Researcher: The target is a YhcH/YjgK/YiaL family protein from Helicobacter.

Target sequence: MAILGKLNTLEHLFRKTRELETLYSYLTNMLTSEHAWHQALRNQKEGSSKRPLEHGMHAMEIVYRPTQDGVLETHRAYVDFLLVVEGSELVLWNDITDLKVQDSYDASIDRQTYYAHSNPCAIPMHAGMLGIFMDYDAHTTRPMDSKLVRKVVAKVPKELIKLKL

Starting binder: GEREQAQRQARRFLRAMQRSPNFREQLLEELGEDDARIFRRLLEKARRGEDATFSPEELAAAKRFLRQAYESGYDRT

Here is the predicted structure of the unmutated complex.
């Protein structure tokens, strides 16, 4: 089950454990214009920076130019928490049961890839929106109307996923 | 088979790096001198043909570079 929404609206999902509450604080700080971490991302050149987080979590802080579709993928060891900070992109989504596997699961990069589907779900993700993708949620990105996107992908160990619905 | 999947994975990775110049340069800065030389050679080989075929040593190197690029957030997802 993919979860999509605004970070502020989804706060309740993070209340069950201290680990997830800490993650929520990090994500909130990344959206807080006065916070040093937000300012660092706004000043970052195109590329990515890895930020260690507590409890075996880490985040990729990414600035990129959307020019082409990515490849549909899933992960097994980590769950992706994708937060758009600036700009917009489409997230493409399919349940893996509807897809043909392209590259079988590779544990060294925690990744399985899939051939594109003719009719993916495509959801506009704007600044402040969060996506959470489980190991059956194939996902990637498609260019929308922004020349530059600044975003965070927090990688959360699967065993820490205890979301309060 | 597995060898054919490795060839496809290497081709896709190297072409993605060709189309992502700032991520490519970030990876080059993270590699040591010998690995950077190998990576540049693989990029050139991939540029010359869609059907580029890589040796076992080249596939192992491409996999190592793919792993490092992924750990650095190249994937964007």
């Amino acid at each position: 089950m993919a979860i999509l929404g605004k970070l502020n609206t989804l706060e309740h999902l993070f209340r069950k454990t201290r680990e997830l509450e800490t993650l929520y604080s990090y994500l909130t700080n990344m959206l807080t214009s006065e916070h040093a971490w937000h300012q660092a991302l706004r000043n970052q050149k195109e590329g990515s920076s890895k930020r260690p987080l507590e409890h075996g979590m880490h985040a990729m802080e990414i600035v990129y130019r959307p020019t082409q579709d990515g490849v549909l993928e899933t992960h097994r060891a980590y769950v992706d928490f994708l937060l758009v900070v600036e700009g917009s992109e489409l997230v493409l989504w399919n349940d893996i049961t509807d897809l043909k596997v392209q590259d079988s699961y590779d544990a060294s990069i925690d990744r399985q890839t899939y051939y594109a589907h003719s009719n993916p779900c495509a959801i506009p993700m704007h600044a402040g929106m969060l996506g959470i993708f489980m190991d059956y949620d194939a996902h990637t990105t498609r260019p929308m109307d922004s020349k530059l996107v600044r975003k965070v992908v927090a990688k959360v160990p699967k065993e820490l996923i205890k979301l309060k619905l | 088979g597995e060898r054919e999947q490795a060839q496809r994975q290497a081709r896709r990775f190297l072409r993605a790096m060709q189309r992502s110049p700032n991520f490519r340069e970030q990876l080059l800065e993270e590699l040591g001198e010998d690995d950077a030389r190998i990576f540049r050679r693989l990029l050139e080989k991939a540029r010359r043909g869609e059907d580029a075929t890589f040796s076992p040593e080249e596939l192992a190197a491409a996999k190592r570079f793919l792993r490092q690029a992924y750990e650095s957030g190249y994937d964007r997802t």

Modeller: All structures and binding outcomes here are computed, and none has been tested experimentally.

Researcher: What does G73R do in the binder?

Modeller: It ranks worse, so the parent sequence stays. This loop glycine only grazes the target's S48, M60 and I62. The arginine variant gains a backbone hydrogen bond to S48, which leaves the decline unexplained.

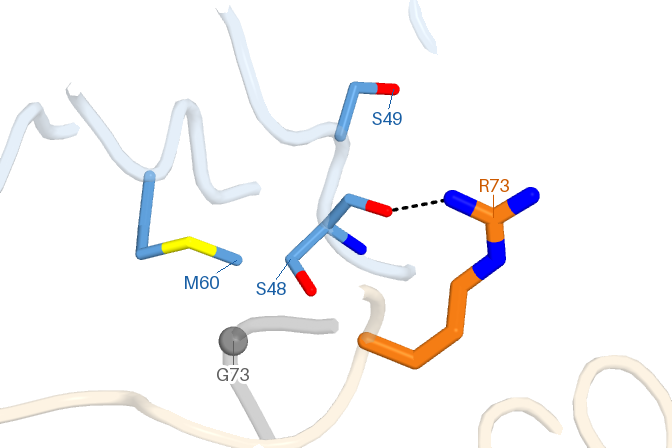
G73R near target S48, S49 and M60, with the old side chain gray, the new one orange and target residues blue. These views use one predicted model apiece and draw its polar contacts as dashes; some don't hold up in repeat predictions, and the text doesn't count them.

Researcher: How about Q5H with R8E, in helix 1?

Modeller: The ranking is essentially unchanged, and the pair is not kept. Q5 rests against target D103; H5 hydrogen-bonds to it and leans on Q102. Position 8 loses its faint touch on Q102. The pose shifts, and binder Q9 bonds to D103 while R12 releases Q102 and D103, so gains and losses may cancel.

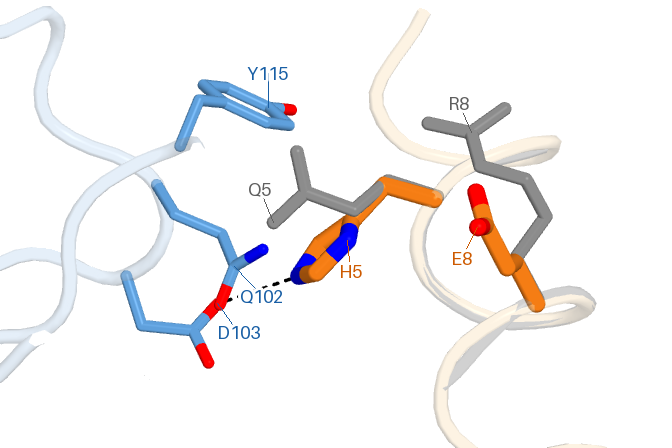
Q5H and R8E near target Q102, D103 and Y115, with the old binder overlaid on the new pose.

Researcher: And R3V, S20H and R76L?

Modeller: This variant ranks far better and becomes the parent sequence. Position 3 makes no lasting contact either way, H20 now brushes target Y64, R65 and T67, and position 76 gives up Y64 and K151. Elsewhere, binder R8, R12 and R19 settle against target Q102, V71 and Q68, respectively. That seating may help, but no single mutation can be credited.

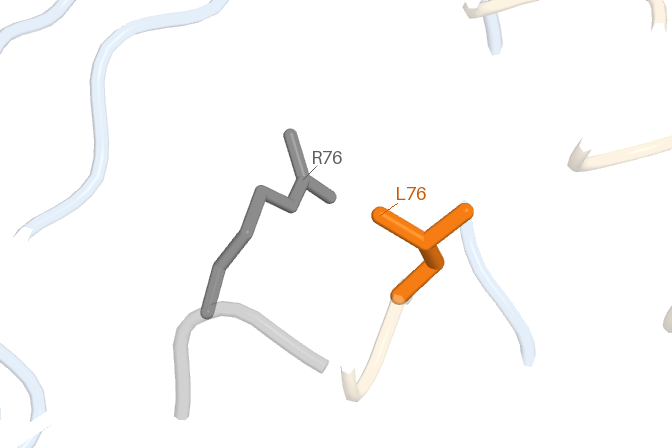
R76L, with the old binder overlaid on the new pose and no target residue close enough to draw.

Researcher: What about R12Y, K63R and R67A?

Modeller: They are predicted to weaken binding greatly and are discarded. R12 lies against target V71, hydrogen-bonds to Q102 and forms a salt bridge with D103; uncharged tyrosine merely rests on Q102. R63 keeps the lysine's bridge to target D106 and adds a bond to S108, while A67 loses its packing on S108. The lost arginine contacts may outweigh that gain.

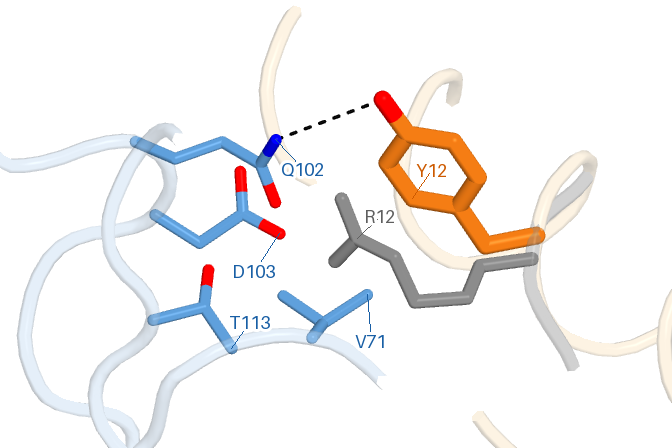
R12Y near target V71, Q102, D103 and T113.

Researcher: Suppose we make R8K, R12L and F23N?

Modeller: That ranks far worse, with no reliable pose, so the parent sequence stands. In the parent, both arginines grip target Q102 and D103, and F23 in helix 2 covers G47, S48 and Y64. Disturbing both patches together may be too much.

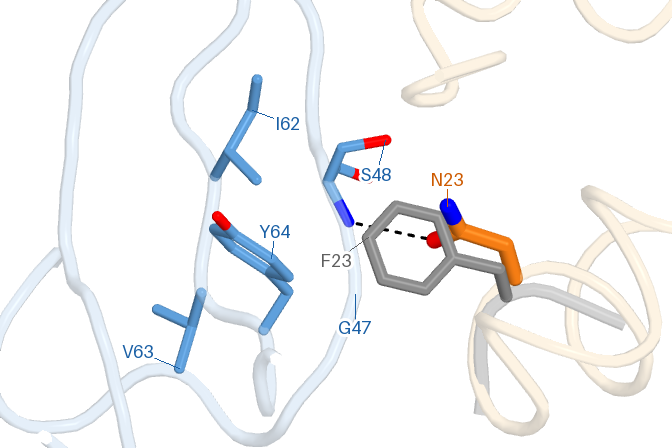
F23N near target G47, S48, I62, V63 and Y64.

Researcher: What happens with Q5T alone?

Modeller: It is a much poorer predicted binder and is dropped. Threonine still meets target D103 but loses glutamine's hydrogen bond to the S104 backbone, probably for lack of reach. Binder R12 also ends up near the like-charged target R111.

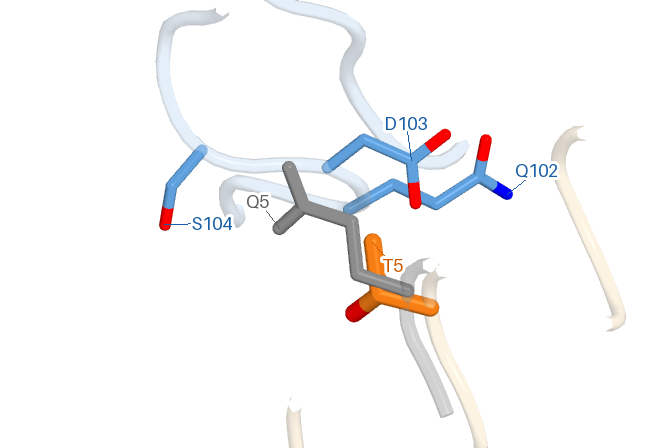
Q5T near target Q102, D103 and S104.

Researcher: And H20E?

Modeller: It ranks far worse and is set aside. The loop histidine's light touch on target Y64, R65 and T67 disappears, as does binder D75's salt bridge to target R111. An acid here may unsettle the wider fit, though the local contacts explain little.

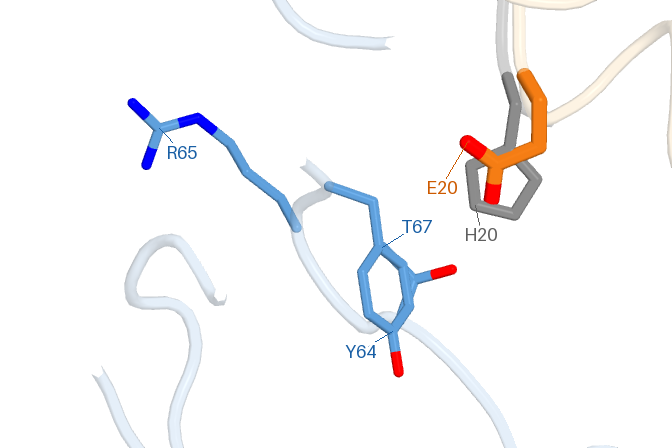
H20E near target Y64, R65 and T67.

Researcher: How does S72W fare, in helix 4?

Modeller: Predicted binding weakens, so serine stays. Both residues only skim target K50. The binder's tail gains contacts, but R19, N22 and F23 lose packing on target Q68, E46 and G47, suggesting that the bulky ring changes the seating.

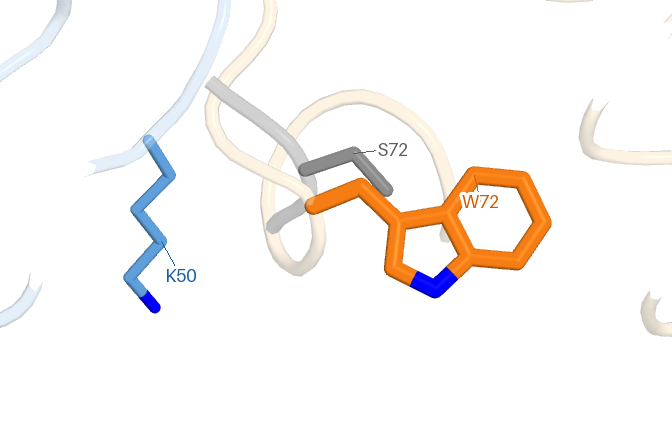
S72W near target K50.

Researcher: What about F23L, R67A and Y74F?

Modeller: The variant ranks far worse and is not adopted. L23 keeps target G47 but loses S48 and Y64, perhaps because it lacks the broad aromatic face. A67 again gives up S108. F74 stays against S48 and adds a backbone hydrogen bond, making the other mutations likelier causes.

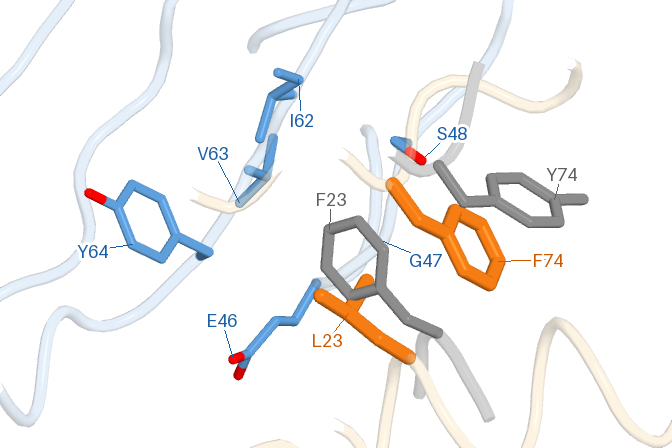
F23L and Y74F near target E46, G47, S48, I62, V63 and Y64.

Researcher: And R8M, Q9R and D75Q?

Modeller: They give a far poorer predicted binder, and the parent sequence remains. M8 loses the arginine's hold on target Q102 and D103. R9 bridges to D103 but abandons glutamine's bond to D106, while Q75 swaps the R111 salt bridge for packing on I62. Binder Q5 also detaches, so moving the positive charge along the helix seems not to compensate.

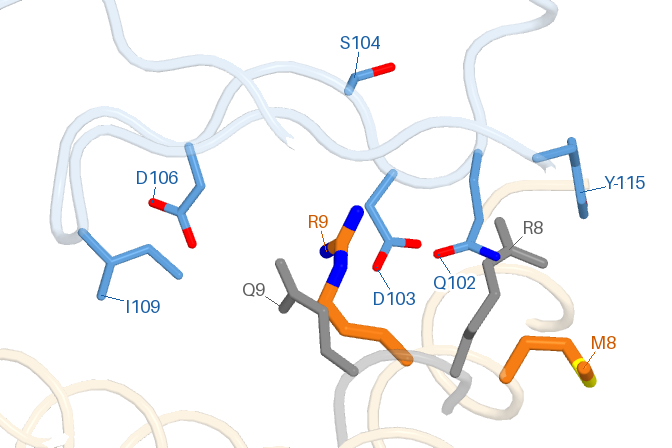
Q9R and R8M near target Q102, D103, S104, D106, I109 and Y115.

Researcher: What does Y70H do?

Modeller: It ranks better and is carried forward. Both rings sit against target I109, and binder Q26 gains packing on target G47. The smaller ring may let the helices seat more comfortably, though the contacts hardly change.

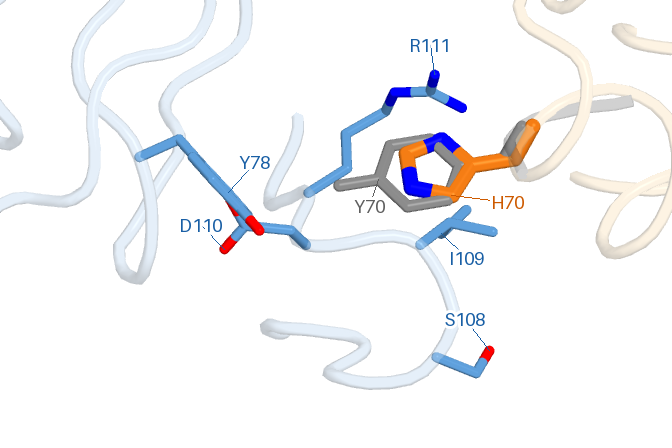
Y70H near target Y78, S108, I109, D110 and R111.

Researcher: How about R12D, G73N and Y74W?

Modeller: These are predicted to weaken binding and are left out. D12 only brushes target Q102, losing V71 and the bridge to D103, whose charge it now shares. N73 loses glycine's backbone bond to target S48, and W74 loses tyrosine's packing there. Any of these could contribute.

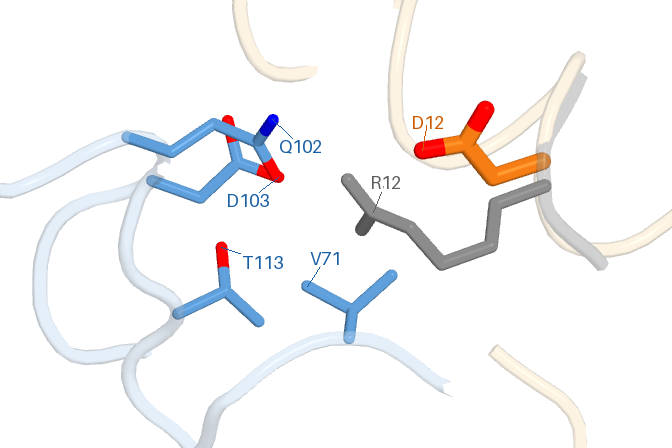
R12D near target V71, Q102, D103 and T113.

Researcher: And Q9N with D75E?

Modeller: The pair ranks far worse and is dropped. The shorter N9 loses the hydrogen bond to target D106, while E75 keeps the R111 salt bridge. Binder K63 also loses D106, and R67 leaves S108. Side-chain length may matter even when the chemistry is conserved.

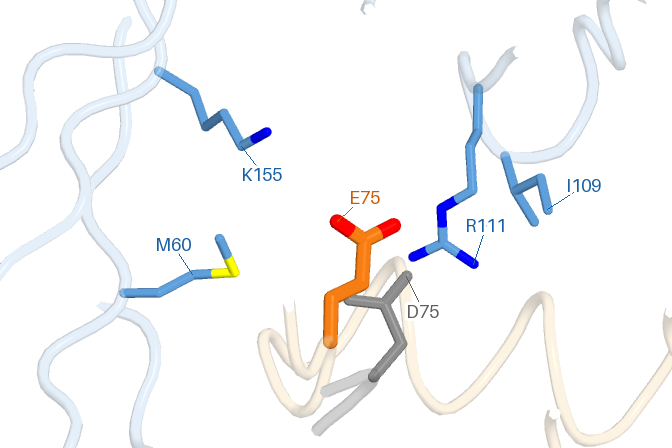
D75E near target M60, I109, R111 and K155.

Researcher: What about Q5Y with R19E?

Modeller: That is a much poorer predicted binder, with no dependable pose, and is not kept. In the parent sequence, Q5 holds target D103 and S104, and R19 lies against Q68. Either the added bulk or the reversed charge could be responsible.

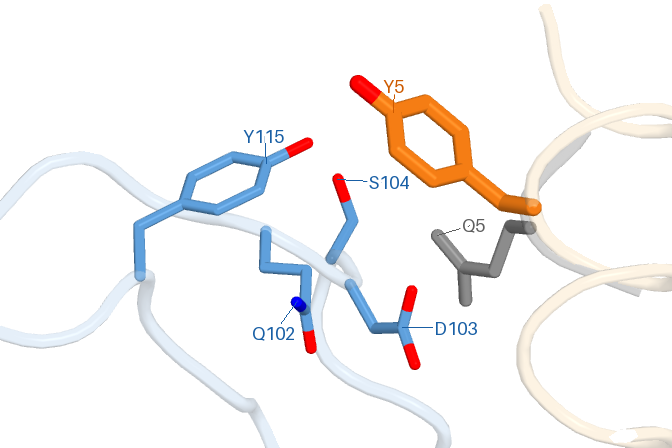
Q5Y near target Q102, D103, S104 and Y115, with the variant overlaid on the earlier pose.

Researcher: Suppose we make N22G, S72N and L76R?

Modeller: The variant ranks better and becomes the parent sequence. G22 loses packing on target E46 but bonds to it through its own backbone. N72, like serine, only grazes K50. L76 has no lasting contact, and the restored arginine sits near the positively charged target R111 and K155. These contacts do not explain the gain.

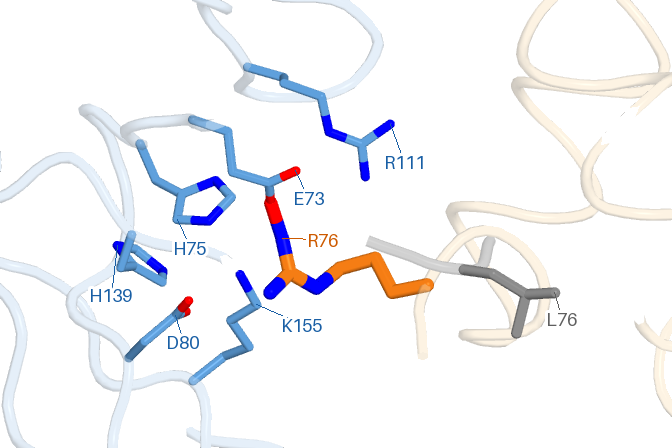
L76R near target E73, H75, D80, R111, H139 and K155.

Researcher: And E30A with Y74L?

Modeller: They are predicted to strengthen binding, and both are kept. Position 30 stays off the target, and position 74 just skims S48 before and after. Binder R76 gains packing on target V153, while H70 loses a bond to the I109 backbone. The benefit may be indirect.

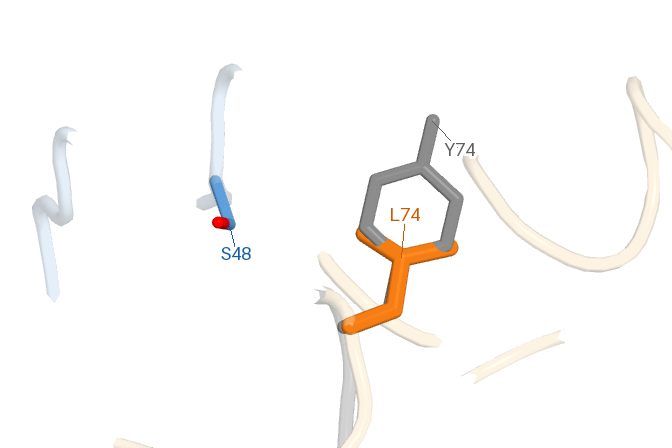
Y74L near target S48.

Researcher: What does H20Y do?

Modeller: It ranks about level, so histidine stays. Tyrosine turns a light touch on target Y64 into packing, and binder R19 gains contacts with target T67 and Q68. Meanwhile, binder Q26 leaves G47 and K63 loses its bond to S108, plausibly offsetting that.

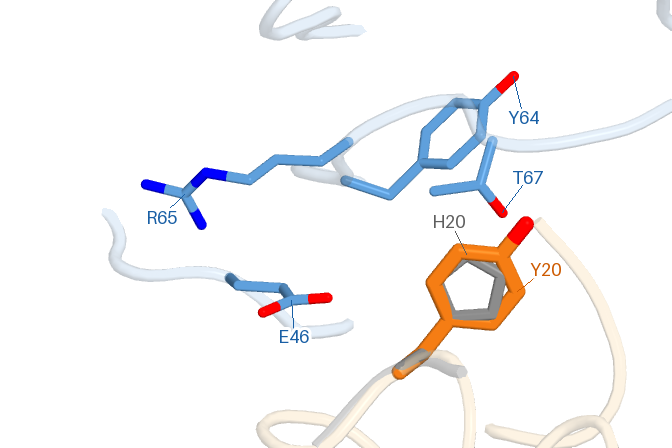
H20Y near target E46, Y64, R65 and T67.

Researcher: Which design is best overall?

Modeller: The one carrying R3V, S20H, N22G, E30A, Y70H, S72N and Y74L. It ranks far better than the start, with a confidently predicted interface.

Final binder: GEVEQAQRQARRFLRAMQRHPGFREQLLEALGEDDARIFRRLLEKARRGEDATFSPEELAAAKRFLRQAHENGLDRT

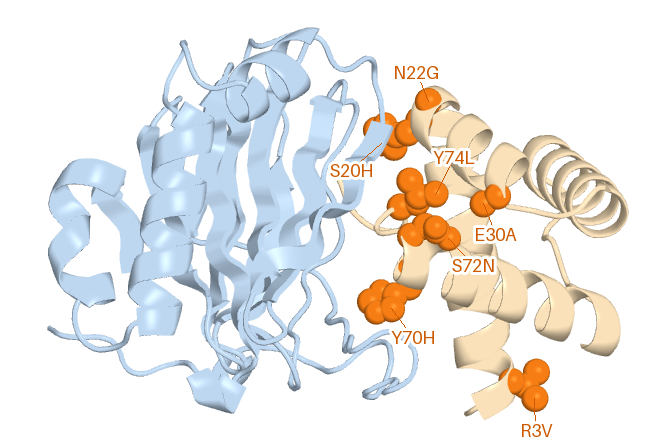
The final complex, with the target pale blue, the binder pale orange and side chains that differ from the start as orange spheres.

Researcher: What does this target want from a binder?

Modeller: The predictions favor long polar side chains on helix 1: glutamines at 5 and 9 reaching target S104 and D106, and arginines at 8 and 12 gripping Q102 and D103. They favor aromatic F23 over the target's E46 to S48 stretch and Y64, with binder G22 and Q26 hydrogen-bonding alongside. On helix 4, K63 pairs with target D106, R67 meets S108, and L66 and H70 cover I109, with histidine preferred to tyrosine. In the tail, D75 pairs with target R111, and R76 with E73 and D80, although leucine at 76 also appears in an improved variant.

Single mutations argue against threonine at 5, glutamate at 20, tryptophan at 72 and arginine at 73. Replacing R12 or trimming R67 also accompanies poorer predicted binding, though always alongside other mutations.